# Minibinder variants against a Halanaerobium FlbD family protein

The target is a flagellar FlbD family protein from Halanaerobium.

Target sequence: MIKLTRTSGKEFILNADLIVEVQETPDTVISLTNGKKLLVKDSADDIINKVIGYRQEIMTGICRTGERS

Starting binder sequence: SPQAKAVRAHMATLQDLLDNGTGPARGLFMAFNAHASSALRILNDMAIEAKREGKSDKVFQAIERLEDRLDDILDPLWKKIERMAEAEAHQ

Predicted structure:
């Protein structure tokens, strides 16, 4: 789960696994698996960093048995 | 529908986490993430199926209402977890 901001300024929570594509033209457009497109204030780099941070958080909580260091 | 029932079951668990969930913030986040991710996935799949089946606008509006109800739980729960994580970082 990551928190993003619509161009309206309203925050929302997105399941990052549903993202197909992120484009900047120059507005950031997220394409979802259901065909929806979302316009967000977050840059593509912001989204990438949030997804990386999210994955690190869930890996630390899940990988307790020496699967990763 | 089985999908709507599953979404409502996740929402009930998320509401319980909001009302009664306690720290550590990481443990609460992991439970929040599991249920929220699943509920959002199911809602996404419902929209795909409704589009493929040529369902009416009424069906899409029902899906959207369920998404809105879920969002009403997710936003305050995310803020609760943030506050807990912040408090834990300052102890």
């Amino acid at each position: 789960m990551i928190k993003l901001t619509r161009t309206s300024g309203k925050e929302f929570i997105l399941n990052a696994d549903l993202i197909v594509e992120v484009q900047e033209t120059p507005d950031t457009v997220i394409s979802l698996t259901n065909g929806k497109k979302l316009l967000v204030k977050d840059s593509a780099d912001d989204i990438i960093n949030k997804v990386i941070g999210y994955r690190q958080e869930i890996m630390t909580g899940i990988c307790r048995t020496g699967e990763r260091s | 529908s089985p999908q709507a029932k599953a979404v409502r079951a996740h929402m009930a668990t998320l509401q319980d986490l909001l009302d009664n969930g306690t720290g550590p913030a990481r443990g609460l986040f992991m439970a929040f993430n599991a249920h929220a991710s699943s509920a959002l996935r199911i809602l996404n799949d419902m929209a795909i199926e409704a589009k493929r089946e040529g369902k009416s606008d009424k069906v899409f509006q029902a899906i959207e209402r369920l998404e809105d109800r879920l969002d009403d739980i997710l936003d305050p729960l995310w803020k609760k977890i943030e506050r807990m994580a912040e408090a834990e970082a300052h102890q």

All structures and outcomes described here are computed predictions, not measurements.

## The surface around target I13

The first candidate carries L74W/W78M on binder helix 3, and its predicted binding is much weaker than that of the starting design. Originally, W78 lies across target M1, I2, K3 and I13, while L74 only grazes I13. The edited binder cannot be placed reliably on the target. Losing the broad ring at 78 or adding bulk at 74 could each be responsible.

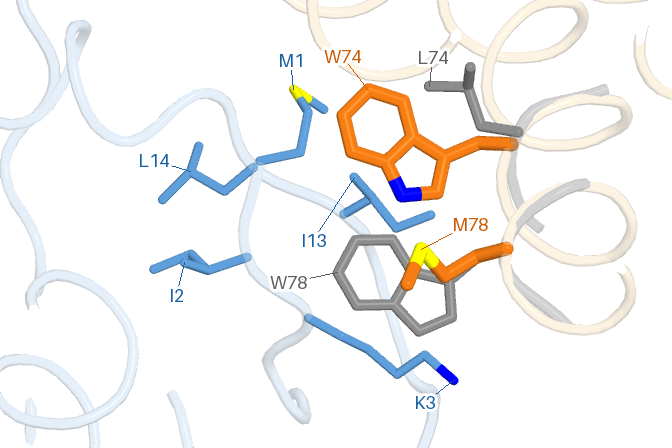
L74W/W78M laid onto the starting pose near target M1, I2, K3 and I13, with old side chains gray, new ones orange and target residues blue. The close-ups each come from a single predicted structure, whose polar contacts are dashed; the text follows the consensus of the predictions, so the two can differ.

A47Q/D71Q, also made on the starting design, gives much stronger predicted binding. Where D71 has no steady partner, Q71 rests against target F12 and I13 and hydrogen-bonds to the I13 backbone, a natural role for an amide beside a strand. On helix 2, Q47 turns a marginal touch on target N34 into packing. Other contacts come and go, and neither edit can be credited alone. Both are carried forward in the best design so far.

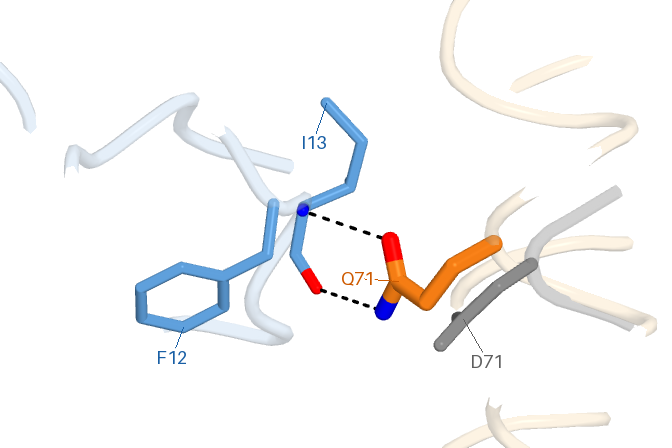
D71Q beside target F12 and I13.

With Q71Y, predicted binding is much weaker than for the best design so far. Tyrosine keeps the packing and backbone hydrogen bond at target I13 but gives up F12, and binder L40 loses target L14. The rigid ring probably fits this site less well than the slender glutamine, which stays.

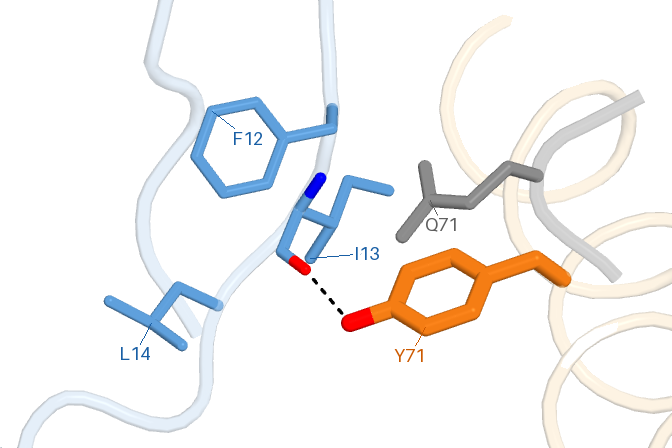
Q71Y with target F12, I13 and L14.

L40P, in helix 2, is predicted to be severely damaging. L40 sits against target L14 and N15, whereas the proline variant has no dependable bound pose. Proline removes the leucine's reach and cannot donate a helical backbone hydrogen bond, so it may disturb both the contact and the helix.

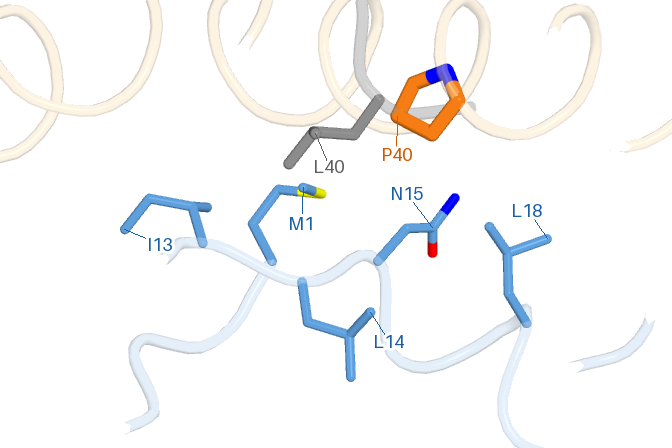
L40P near target I13, L14 and N15.

## The target helix at E57

F29R, on helix 2, strengthens predicted binding and joins the best design so far. F29 simply leans on target E57; arginine preserves that packing and adds a salt bridge, which likely suits the acidic partner better. Elsewhere, binder F32 gains contact with target I13 and binder K79 pairs with target E11, while binder M30 leaves target I58.

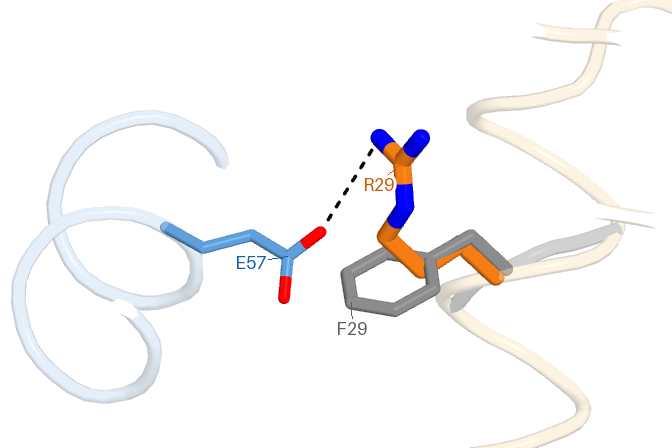
F29R next to target E57.

## From the target's N-terminus to the N34 loop

The candidate S37D/W78F has much weaker predicted binding. On helix 2, D37 retains the serine's backbone hydrogen bond to target N15 and adds contacts with M1 and N15, but it brings a negative charge close to target D17. F78 still covers target K3 and I13 but, unlike tryptophan, misses M1 and I2. Repulsion and the smaller ring are both plausible causes, and neither edit is kept.

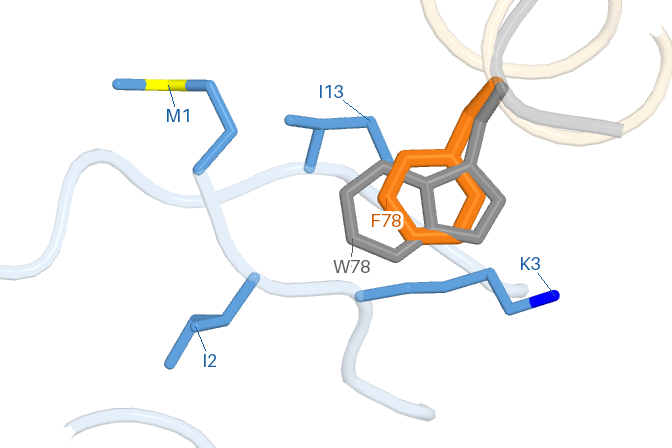
W78F against target M1, I2, K3 and I13.

For A36V/R41M, both on helix 2, predicted binding is weaker. Position 36 contacts target M1 as either alanine or valine. At 41, a salt bridge to target D17 gives way to methionine packing against L18, and binder Q71 also loses its packing on target I13. The nonpolar contact may be a poor trade for the charge pair, although the larger valine could contribute.

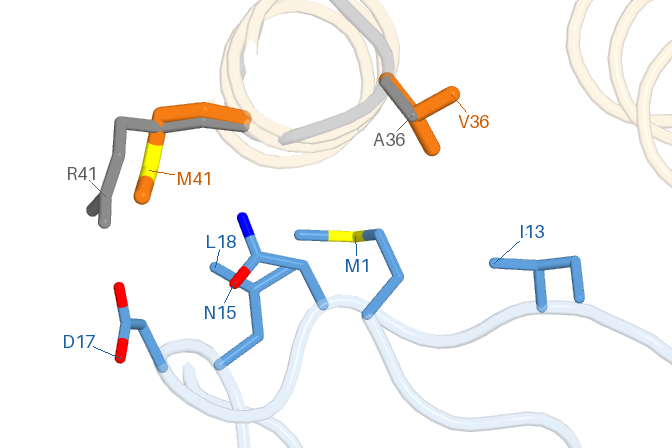
A36V/R41M with target M1, D17 and L18.

N44L, farther along helix 2, is predicted to be strongly damaging. N44 nestles against target L18 and N34 and hydrogen-bonds to T33. Leucine, of similar size, keeps the packing but cannot form that bond, suggesting that the polar amide matters. Binder Q47 also loses its packing on N34, and salt bridges to target K36 and E11 disappear.

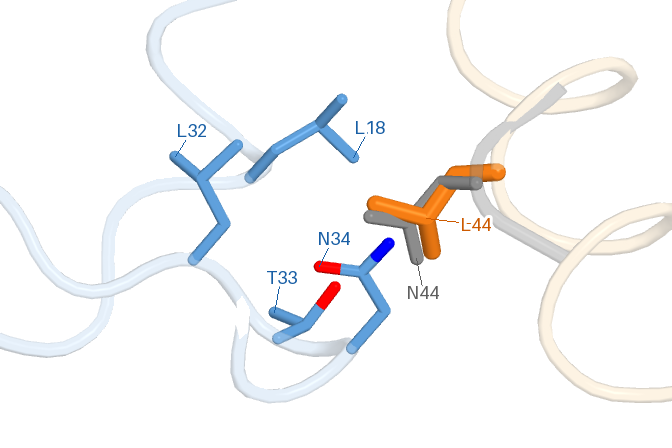
N44L among target L18, L32, T33 and N34.

## Helix 3 along target E11 and I13

L74Y makes predicted binding much weaker. In the best design so far, L74 contacts target I13, and tyrosine does too. However, binder F32 loses I13 and binder K79 loses its salt bridge to target E11. The larger ring may crowd a shared surface, a reading also consistent with the earlier candidate containing L74W.

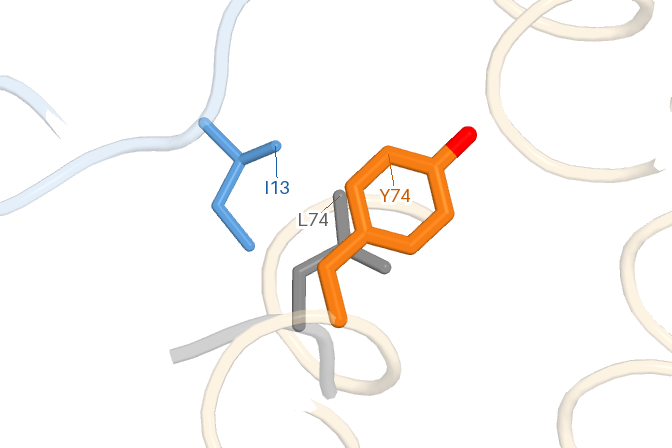
L74Y beside target I13.

K79A is predicted to be tolerated, with essentially no change in binding. Alanine gives up the lysine's salt bridge to target E11 and finds no steady contact, and the pairing of binder E82 with target K3 also lapses. These charge pairs apparently contribute little. The best design so far retains K79.

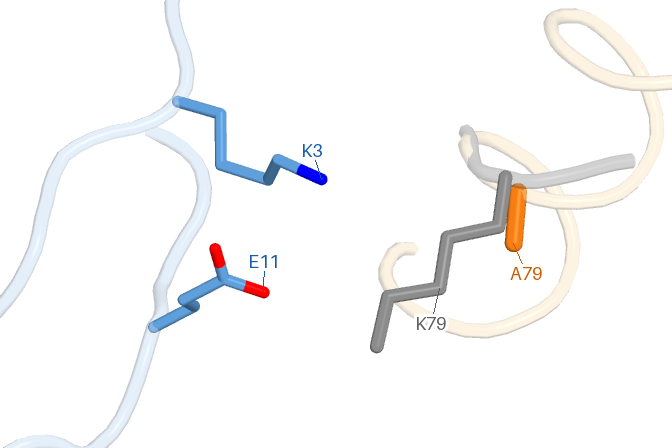
K79A near target K3 and E11.

## The target loop at T33 and N34

With N44T, predicted binding is much weaker. Threonine still touches target N34 but lacks the asparagine's L18 packing and T33 hydrogen bond, while binder Q47 switches from packing against N34 to hydrogen bonding with it. Polarity alone seems insufficient: the shorter, branched side chain probably cannot reach the same partners.

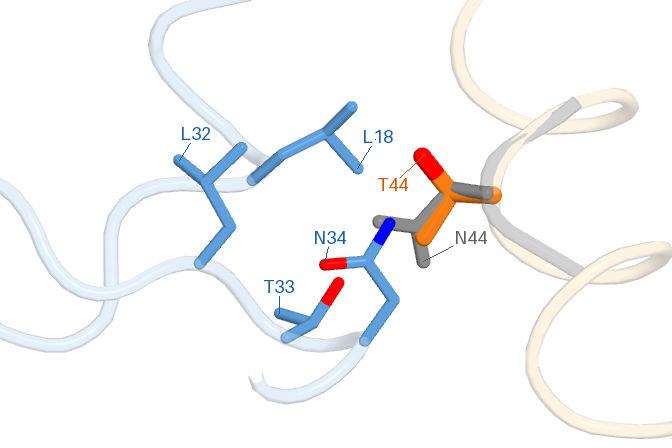
N44T with target L18, T33 and N34.

The pair N44M/E64Y is predicted to be highly damaging. M44 adds target L32 to the L18 and N34 contacts but has no hydrogen bond to T33. On helix 3, Y64 only brushes target K36, where E64 forms a salt bridge, and binder R41 loses target D17. The edits' effects cannot be separated, but every replacement of N44 shares the missing T33 bond.

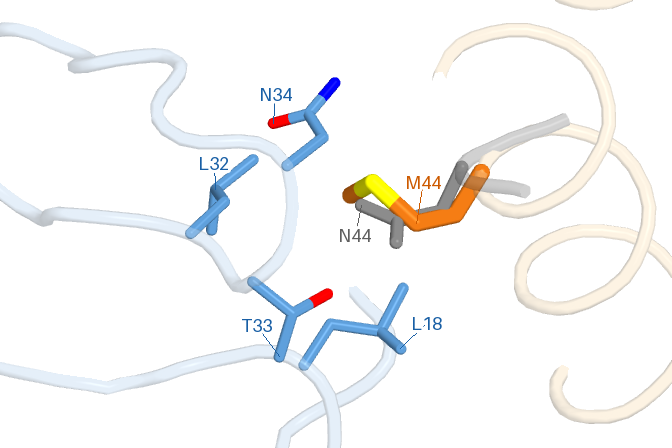
N44M against target L18, L32, T33 and N34.

## The target strand from E11 to L14 and its neighbors

D75V, on helix 3, is predicted to be advantageous. D75 places a negative charge near target E11, whereas valine packs against E11 and F12. Relief of repulsion and added packing probably explain the gain, which comes despite the loss of salt bridges to target K3 and K36. Binder L40 also reaches target I13, and this candidate becomes the best design so far.

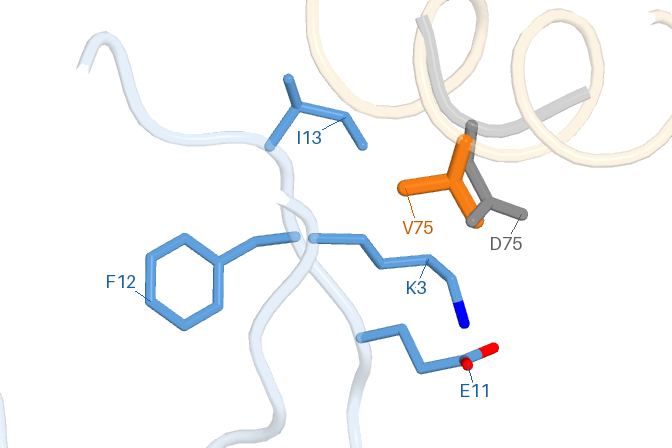
D75V beside target E11 and F12.

S37V/L40Y weakens predicted binding. V37 keeps the backbone hydrogen bond to target N15 and adds contact with M1. Y40 retains the leucine's contacts with target L14 and N15, extends to M1 and L18, and replaces packing on I13 with a hydrogen bond to its backbone. Binder V75 loses target E11, but most changes are gains, so the contacts do not readily explain the result.

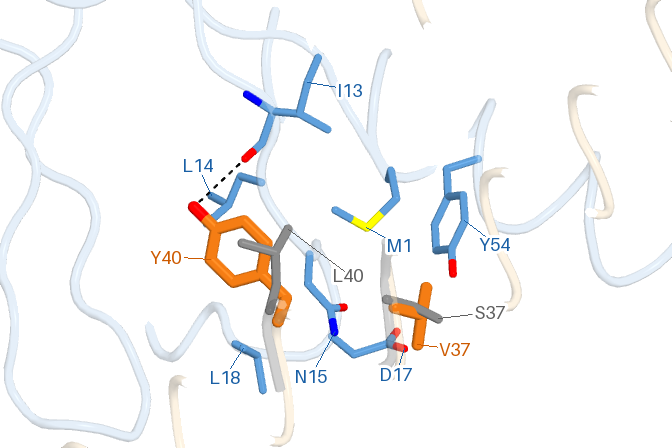
S37V/L40Y among target M1, I13, L14, N15 and L18.

For S37L/E82R, predicted binding is weaker. L37 adds packing on target M1 and N15 to the existing backbone bond, but binder L40 loses target I13 and L14. On helix 3, R82 has no steady partner, where E82 only skims target K3. Bulk at 37 may displace L40, though an effect of the charge reversal cannot be excluded.

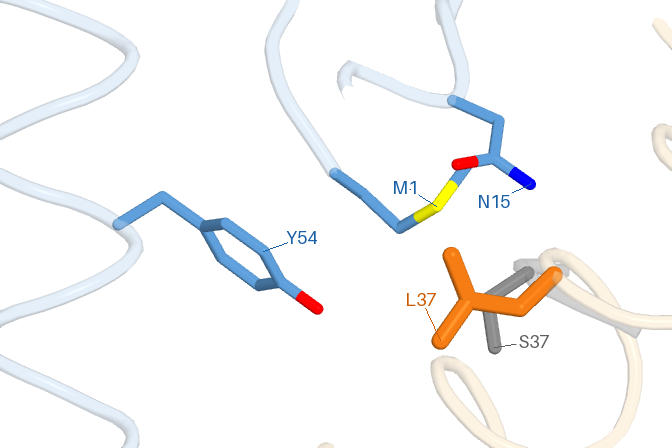
S37L near target M1, N15 and Y54.

V75M leaves predicted binding about the same. Methionine keeps the valine's contacts with target E11 and F12 and extends to K3 and I13. Since the wider reach brings no clear benefit, being uncharged and nonpolar may matter more here than size. V75 stays in the best design so far.

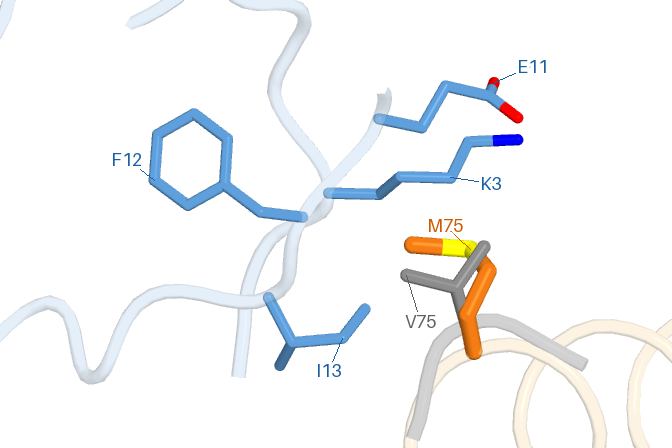
V75M with target K3, E11, F12 and I13.

## The patch between target M1 and I13

F32P/E64N is predicted to be damaging. On helix 2, F32 spans target M1 and I13, while proline holds neither and may distort the helix. N64 gains a hydrogen bond to target K36, which E64 now scarcely reaches. Binder L40 loses target I13 and L14, and binder W78 loses target I2, so reduced nonpolar packing plausibly outweighs the polar gains.

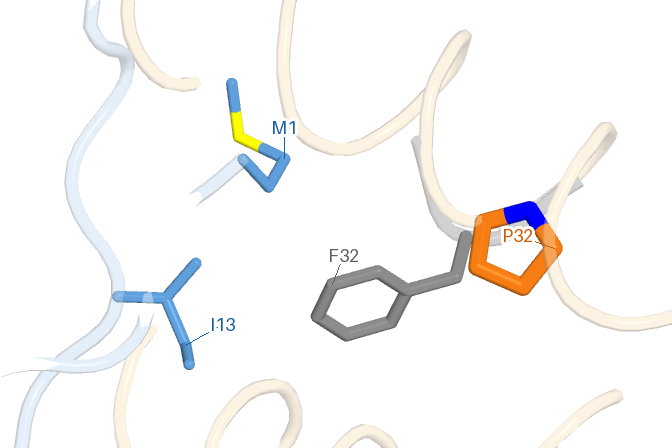
F32P beside target M1 and I13.

With F32I, predicted binding is weaker. Isoleucine only grazes target M1 and lacks the phenylalanine's I13 contact, which binder L40 loses as well. Salt bridges to target K3 and K36 return without compensating. Hydrophobicity alone appears insufficient at 32, where the ring's reach probably matters.

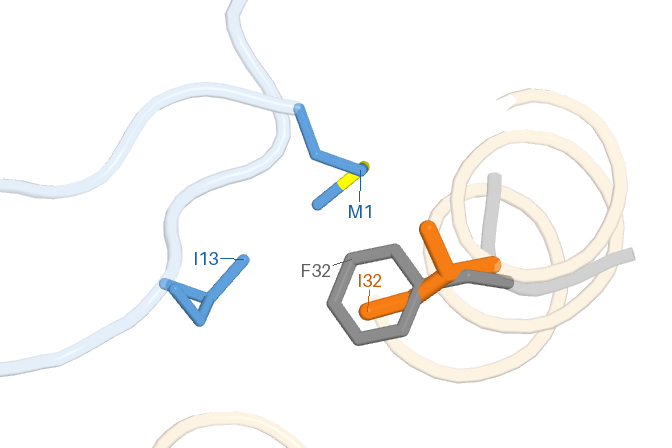
F32I with target M1 and I13.

## The whole interface

The best design overall carries F29R/A47Q/D71Q/D75V. Its interface is modelled with confidence, and its predicted binding is much stronger than that of the starting design.

Final binder sequence: SPQAKAVRAHMATLQDLLDNGTGPARGLRMAFNAHASSALRILNDMQIEAKREGKSDKVFQAIERLEDRLQDILVPLWKKIERMAEAEAHQ

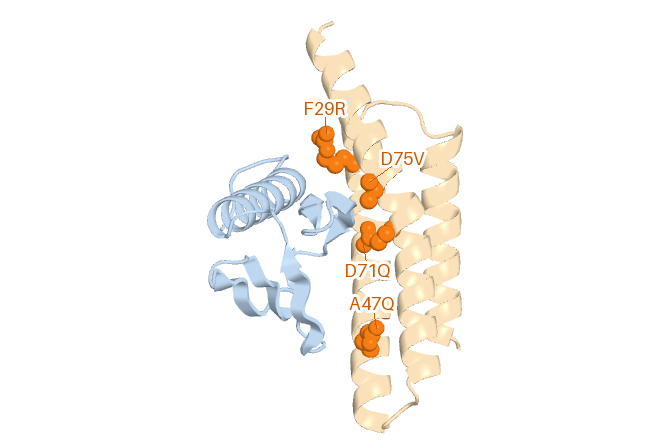
The final complex, with the target pale blue, the binder pale orange and side chains that differ from the start as orange spheres.

The predictions favor a closely fitted nonpolar surface over the target's N-terminus and the strand around I13. On the binder, this means phenylalanine at 32, leucines at 40 and 74, and valine or methionine at 75. Tryptophan at 78 also appears central, although it is only replaced alongside other edits.

Around that surface, they favor well-placed polar groups: binder N44 bonding to target T33, binder Q71 to the target I13 backbone, and binder R29 pairing with target E57. Binder R41 opposite target D17, Q47 against target N34 and a small serine at 37 have support only from combined edits. Salt bridges from binder 79 and 82 appear dispensable.

The predictions argue against proline in helix 2, bulky rings at binder 71, 74 and possibly 40, and acidic side chains facing target E11 or, less certainly, D17. Extra contacts alone do not ensure stronger predicted binding, particularly when they cost the hydrogen bond to target T33.